The target is a PEP-CTERM sorting domain-containing protein from Betaproteobacteria.

Target sequence: MTMGFGGAHAAQQTLSSAAFDITYDDALVGLFGTPTLLGSSLYFAPSGSPGFTAQTSAGIDVTNSTFAFTITANPGFTLDTFTLTEEGDYFFFGDTAGVDVSGQLRVKPLSPGSATLTENVADTSFVANAVFDFGTHDWSTGASIATGPMTTGQVTIQNILAAYAAGDFAYSFIEKKNVELSIGVSAVPEPETYALMLAGIGMVGFAARRRLQPGI

Starting minibinder: MIYIGFVFLRGKWYKLRADDKGEELFIEIVPVEKEDPNQENYAPTIAEIIADYARKGKPIYYKIYEN

In silico complex, binder last:
């Protein structure tokens, strides 16, 4: 029997910006899919097949997915805020049908003694208000965490979509279509820059005090 | 293809006429006193077609008649 397996199944991936680097495991992206980093924001467009969806004609369907990464500020920057915005659409019909969006944003600064900061996304539930509504409707939600100045941290986005339906003429469907995580950064002078400035000021002052004759 | 179904929702009967044209779906919904016992009820098929249109993002046009 000869069976050869080549290649890695999971790999750490790095996305870089001017202010920070992000590292994540590409085998653990879940239903969020591969992120795109543009400026200081991560973008996900998890539509497709199977997509980030929940749907049922009877009972409940719950879809739970998580994306996690490590973020490290480049020298001269701090990370201050994390703002999650999510949107998609839903559709349902029948007397007993509905959908729900929930989840959490979590940020753990990796400095000693730091606790995980957690913010639930705003829960959004939709239930039938009309006997018949075959329209597709938009939803949006989000969360925001202010960390104060942070140099490195672990970030987790967990999202839960639920769909429920009962009765002989019922269906519900919800899809997440867009996710943006906007990362607020600040520029700060490095300690070595202050030290060089102070050393430069001191050297000039020392040289001025010792200047006893004009150079020729 | 046209499907006729009868549903009981929120204490009332409705007759649904769903015309599945393949790329668009047309549904007429009319209040009735009861389901027609002499007509096969395709409501489950209509529900599946509506769900399929919704999942594929195909247009559904519908009219609910009042009485």
């Amino acid at each position: 029997m000869t069976m050869g397996f080549g290649g890695a199944h999971a790999a750490q991936q790095t996305l870089s910006s001017a202010a920070f680097d992000i590292t994540y495991d590409d085998a653990l992206v879940g239903l969020f899919g591969t992120p795109t980093l543009l400026g200081s924001s991560l973008y996900f467009a998890p539509s497709g097949s199977p997509g980030f969806t929940a749907q049922t004609s009877a009972g409940i369907d719950v879809t739970n997915s998580t994306f996690a990464f490590t973020i490290t500020a480049n020298p001269g920057f701090t990370l201050d805020t994390f703002t999650l915005t999510e949107e998609g659409d839903y559709f349902f019909f029948g007397d007993t049908a509905g959908v729900d969006v929930s989840g959490q944003l979590r940020v753990k600064p990796l400095s000693p003694g730091s606790a995980t900061l957690t913010e639930n996304v705003a829960d959004t539930s939709f239930v039938a208000n009309a006997v018949f509504d075959f329209g597709t409707h938009d939803w949006s939600t989000g969360a925001s965490i202010a960390t104060g100045p942070m140099t490195t941290g672990q970030v987790t986005i967990q999202n839960i979509l639920a769909a429920y339906a009962a009765g002989d003429f019922a269906y519900s469907f919800i899809e997440k279509k867009n996710v943006e995580l906007s990362i607020g950064v600040s520029a700060v002078p490095e300690p070595e820059t202050y030290a060089l400035m102070l050393a430069g000021i001191g050297m000039v002052g020392f040289a001025a005090r010792r200047r006893l004759q004009p150079g020729i | 293809m046209i499907y006729i179904g009868f549903v009981f929702l929120r204490g009332k009967w409705y007759k649904l006429r769903a015309d599945d044209k393949g790329e668009e779906l047309f549904i007429e919904i009319v209040p009735v006193e009861k389901e027609d016992p002499n007509q096969e009820n395709y409501a489950p098929t209509i529900a599946e077609i509506i769900a399929d249109y919704a999942r594929k993002g195909k247009p559904i046009y519908y009219k609910i008649y009042e009485n």

All structures and binding effects described here are computed, not measured.

The first candidate is Leu9Asn+Arg55Asn. The binder's Leu9, on strand 1, touches target Asp95, Val131 and Phe132, while its helix residue Arg55 hydrogen-bonds to target Gln55 and meets Phe173. Predicted binding is greatly reduced, and the binder can no longer be placed reliably. Asparagine offers neither leucine's greasy surface nor arginine's reach, so either swap could be responsible.

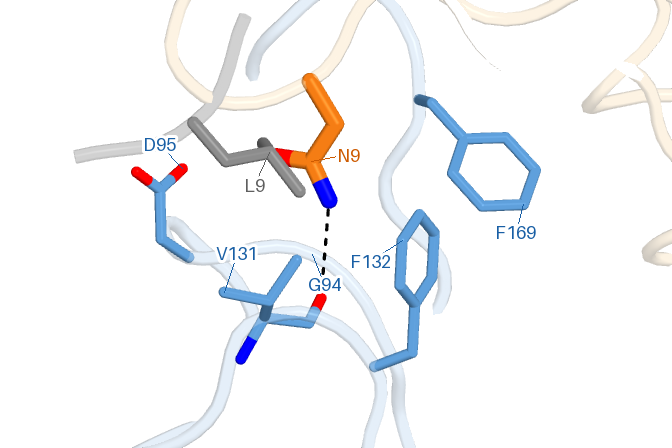
Leu9Asn beside target Asp95, Val131 and Phe132, with the old side chain gray, the new one orange and target residues blue. Here and below, any dashes link polar atoms that lie close in one sampled model; the discussion ignores those that don't recur across predictions.

Tyr62Ser changes a strand 4 residue that contacts target Asp133 and Phe134 and hydrogen-bonds to the latter's backbone. It scores below the parent. Serine keeps only the Phe134 contact, probably being too short for the rest, and the binder's Leu9 and Arg10 also loosen their hold on target Asp95.

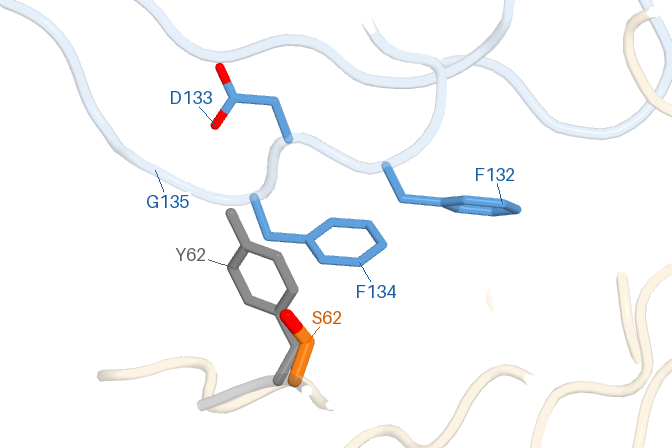
Tyr62Ser with target Asp133 and Phe134.

Next comes Arg10Lys+Ala47Glu. Loop residue Arg10 makes a salt bridge and a backbone hydrogen bond to target Asp95 and touches Val131; helix residue Ala47 sits against target Phe93 and Phe169. The modelled interface deteriorates sharply. Lys10 loses both polar bonds, and Glu47, despite bonding to the backbone of target Ala170, puts a charge against two aromatic rings. Either could be costly.

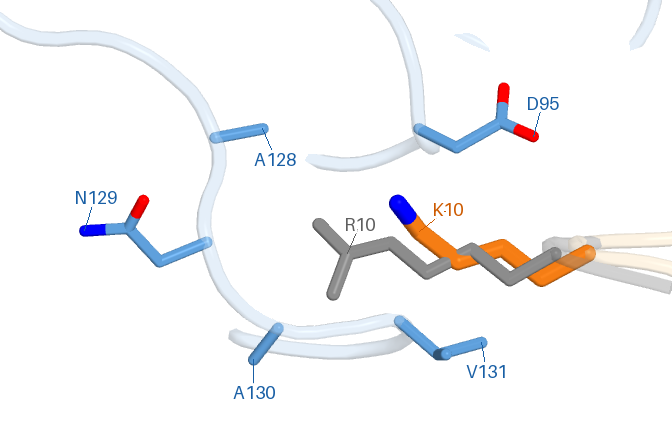
Arg10Lys near target Asp95 and Val131.

Leu9Val shortens the side chain touching target Asp95, Val131 and Phe132. Predicted binding is essentially unchanged. Valine gives up Asp95 but keeps both hydrophobic partners, which may be the ones that count.

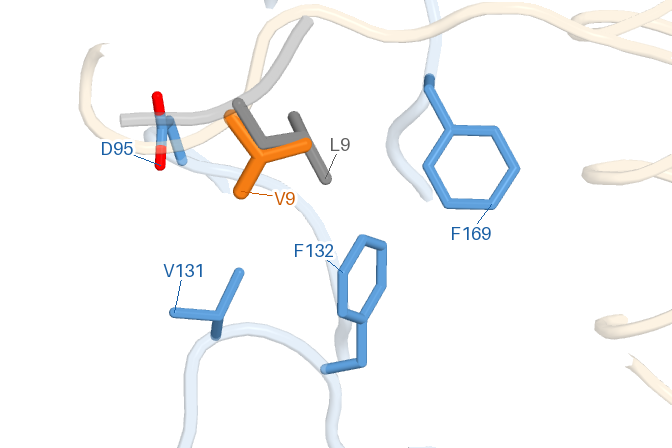
Leu9Val with target Asp95, Val131 and Phe132.

Ala51Ile enlarges a helix residue lying against target Tyr171. This scores level with the parent. Isoleucine also reaches target Phe93, but the binder's Ile60 loses target Phe91, perhaps cancelling the gain.

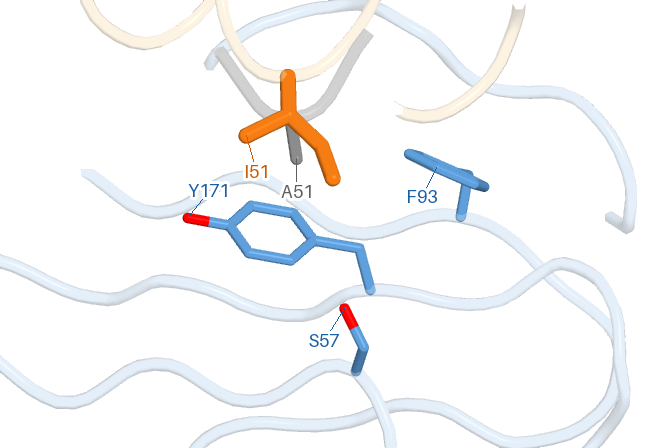
Ala51Ile beside target Phe93 and Tyr171.

On strand 2, Leu16Val trims a residue that meets target Phe132 and Phe169. Predicted binding holds steady. Valine makes no lasting contact with the target, which suggests leucine's contacts here are dispensable.

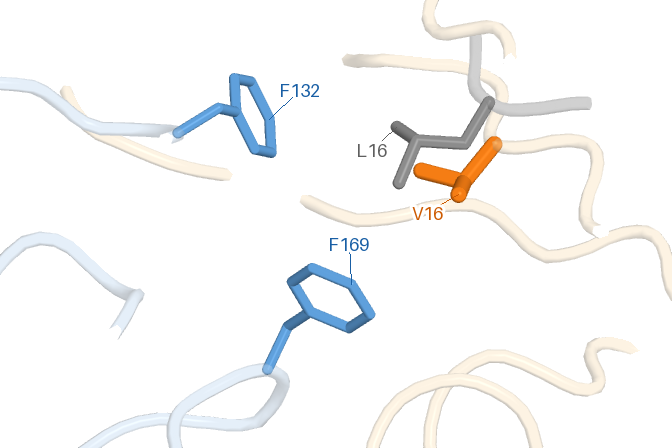
Leu16Val with target Phe132 and Phe169.

Ile29Pro replaces a strand 3 residue resting on target Phe132 and Phe134. Predicted binding is far weaker, and no dependable docking emerges. Proline lacks the backbone NH used in strand pairing, so the damage may extend to the binder's fold.

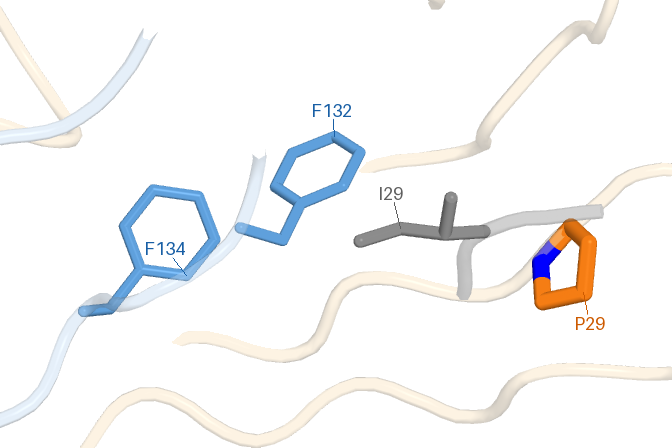
Ile29Pro beside target Phe132 and Phe134.

Leu9Ile+Tyr14His pairs Leu9, against target Asp95, Val131 and Phe132, with strand 2's Tyr14, against the last two of those. The candidate scores about the same as the parent. Ile9 keeps all three partners and His14 keeps Phe132, apparently enough even though the binder's Arg10 loses its backbone bond to target Asp95.

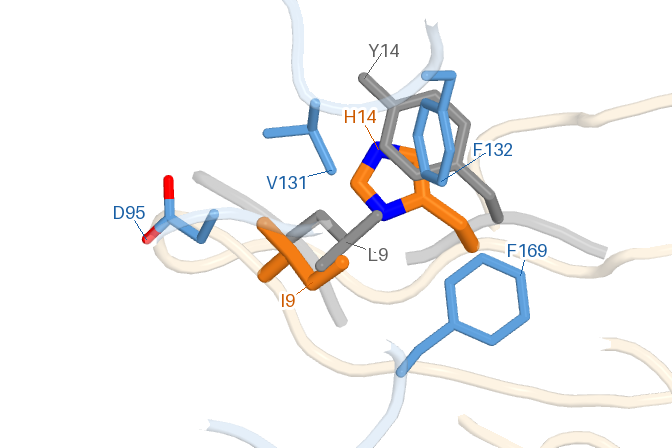
Leu9Ile+Tyr14His with target Asp95, Val131 and Phe132.

Ala43Asn+Ile50Met alters the helix twice. Ala43 only grazes target Phe169, whereas Ile50 nestles among target Phe91, Phe93, Phe134 and Phe169. Predicted binding is heavily reduced, leaving the binder's position uncertain. Flexible methionine may fill this aromatic cluster less well than branched isoleucine, though the asparagine could also be at fault.

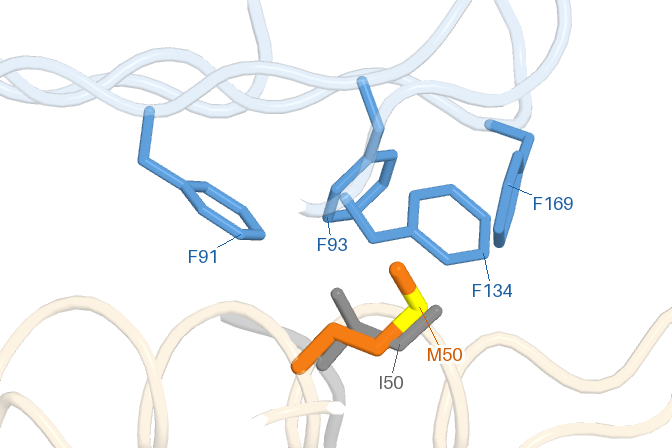
Ile50Met among target Phe91, Phe93, Phe134 and Phe169.

In Phe8Lys+Ala54Ile, strand 1's Phe8 has no lasting target contact, and helix residue Ala54 touches only target Phe91. The modelled interface improves greatly, and this candidate becomes the parent. Lys8 stays off the target, while Ile54 spans target Phe91, Phe93 and Phe134. The binder's Glu48 gains target Ser57 and Tyr171, and its Ile50 and Ile60 give up target Phe91. Better filling of the aromatic patch is a plausible reason, but neither swap is tested alone.

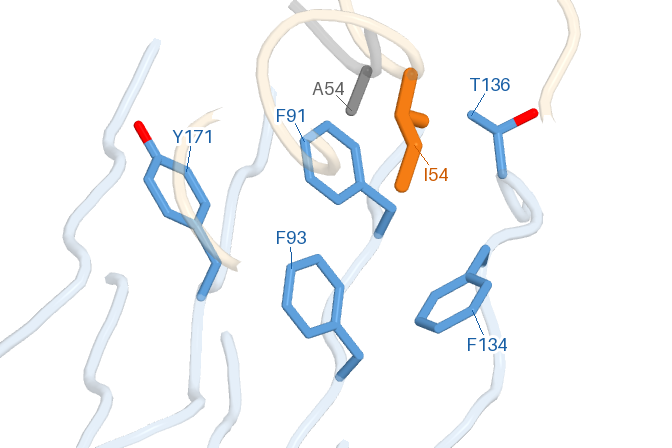
Ala54Ile with target Phe91, Phe93 and Phe134.

Leu16Ser+Pro44Tyr replaces Leu16, against target Phe132 and Phe169, and the helix's Pro44, which brushes target Asp168. Predicted binding is weaker. Ser16 loses its contacts, and Tyr44 hydrogen-bonds to target Ser57. Since valine shed the same contacts harmlessly at 16, serine's polarity or the loss of proline seems the likelier cause.

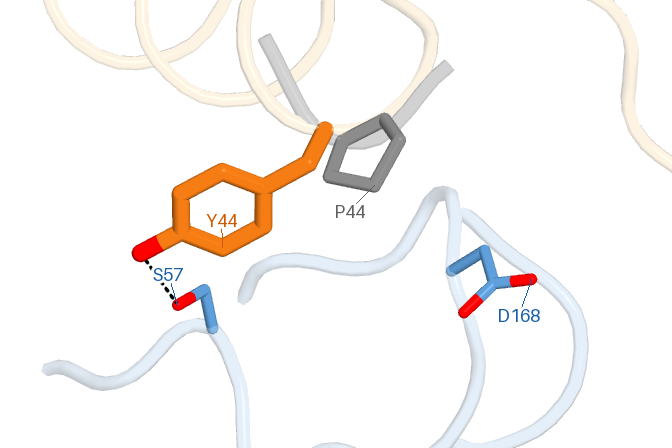
Pro44Tyr near target Ser57 and Asp168.

Gln39Tyr changes a loop residue with no persistent target contact. Predicted binding is improved, and the swap joins the parent. Tyrosine makes no persistent contact either, so the contacts do not explain the gain.

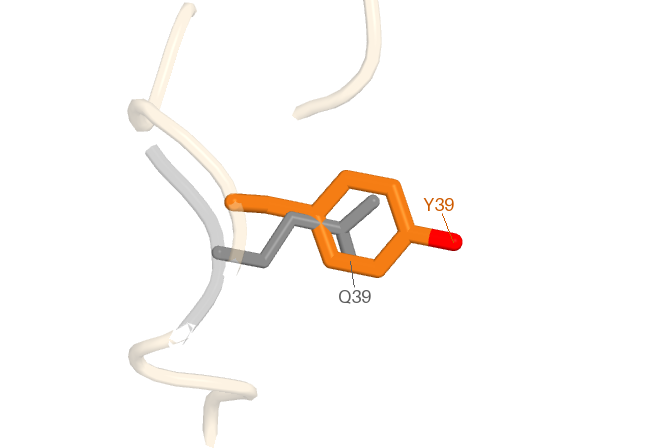
Gln39Tyr, with no target residue close enough to be drawn.

Then comes Arg10Val+Arg55Lys. In this parent, Arg10 bonds through its backbone to target Asp95 and touches Val131, while Arg55 hydrogen-bonds to target Gln55 and Tyr171 and lies against Phe91 and Phe173. Predicted binding is much the same. Val10 keeps the backbone bond, and Lys55 keeps both hydrogen bonds and both phenylalanines, so arginine itself seems unnecessary at either site.

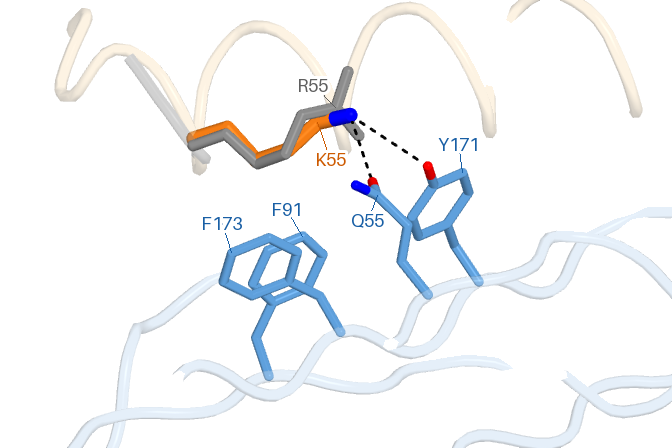
Arg55Lys with target Gln55, Phe91, Tyr171 and Phe173.

Val7Leu+Ala47Glu involves Val7 on strand 1, touching target Phe169, and Ala47, touching target Phe93 and Phe169. It scores far below the parent. Leu7 keeps its contact and Glu47 adds target Tyr171, but the binder's Glu48 loses its bond to target Ser57. Both candidates carrying Glu47 fall steeply, which points to the cost of burying a carboxylate among aromatics, though it is never tried alone.

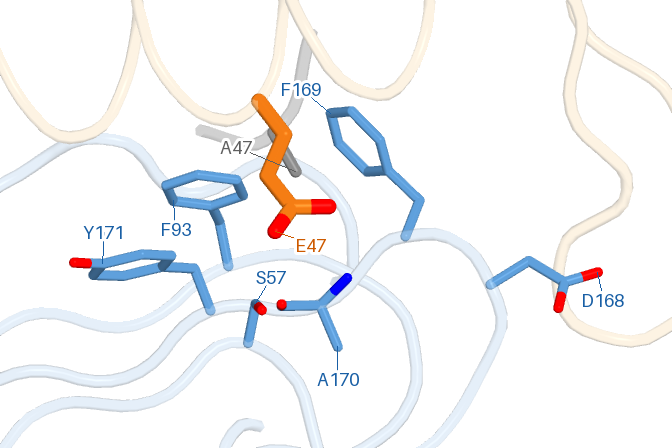
Ala47Glu beside target Phe93, Phe169 and Tyr171.

Arg10Ile removes the charge from the loop residue next to target Asp95 and Val131. Predicted binding is effectively unchanged. Isoleucine touches both and preserves the backbone bond to Asp95, again suggesting that this parent needs no positive charge here.

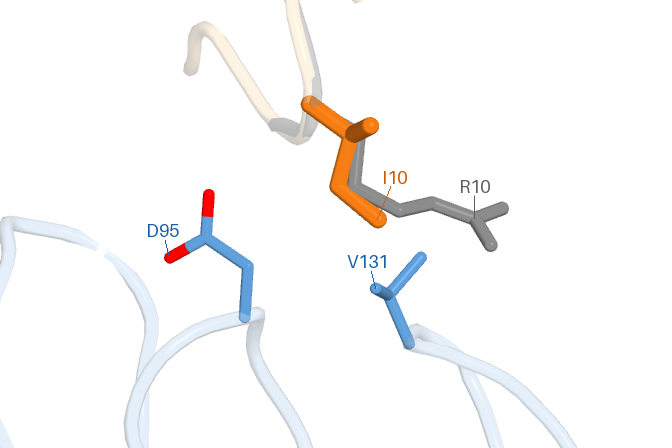
Arg10Ile with target Asp95 and Val131.

In Pro44Ser+Ile64Met, Pro44 rests against target Asp168 and strand 4's Ile64 against target Phe132. The modelled interface deteriorates. Ser44 only skims Asp168, Met64 keeps Phe132, and the binder's Ile29 loses target Phe134. Both candidates that replace Pro44 fall back, so its rigidity may help, but each carries a second swap.

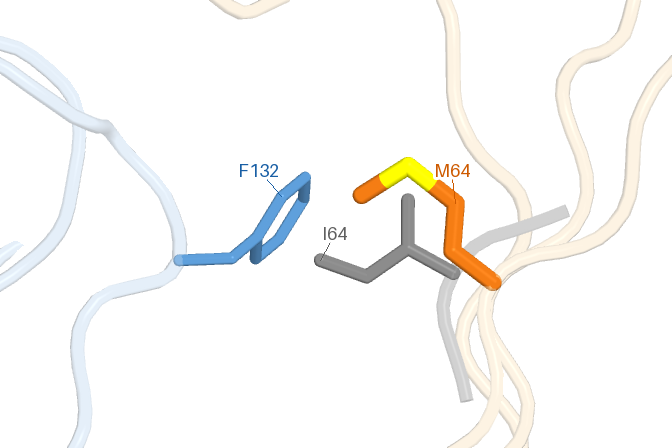
Ile64Met beside target Phe132.

Glu48Thr shortens a helix residue that hydrogen-bonds to target Ser57 and leans on Tyr171. It scores on a par with the parent. Threonine loses the bond and hardly reaches Tyr171, so these interactions probably contribute little.

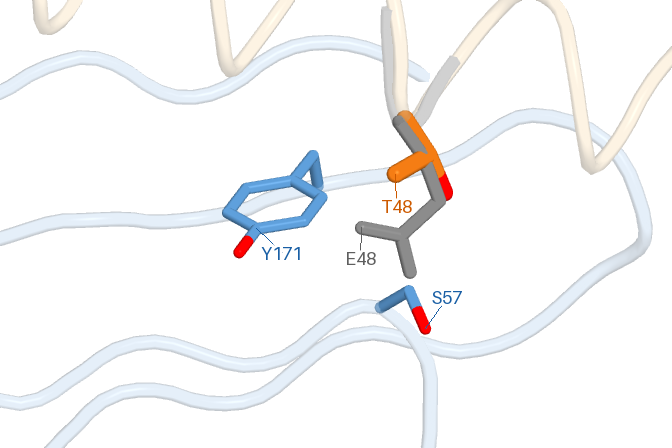
Glu48Thr with target Ser57 and Tyr171.

The best design carries Phe8Lys+Gln39Tyr+Ala54Ile. Its predicted binding is far stronger than the start's, and its interface is modelled with confidence.

Final minibinder: MIYIGFVKLRGKWYKLRADDKGEELFIEIVPVEKEDPNYENYAPTIAEIIADYIRKGKPIYYKIYEN

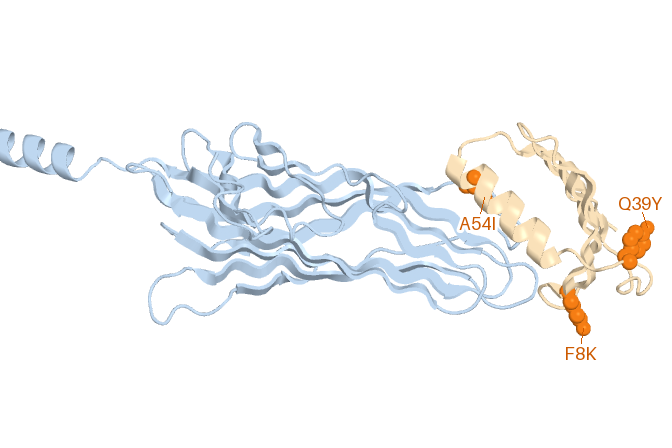
The final complex, with the target pale blue, the binder pale orange and side chains that differ from the start as orange spheres.

For this target, the predictions favor hydrophobic coverage of Phe91, Phe93, Phe132, Phe134 and Phe169. On the binder's helix, that means branched side chains at 50 and 54 and a small, uncharged one at 47. On its sheet, they favor Ile29, Tyr62 and Ile64, with leucine, isoleucine or valine at 9. Binder position 55 suits a long basic residue that reaches target Gln55 and Tyr171, while 10, 48 and 51 are more forgiving. Lys8 and Tyr39 are worth keeping, although neither steadily touches the target.

The clearest things to avoid in the binder are proline at 29 and serine at 62. Evidence from paired swaps also argues against glutamate at 47, methionine at 50 or 64, asparagine at 9 or 55, and replacing Pro44.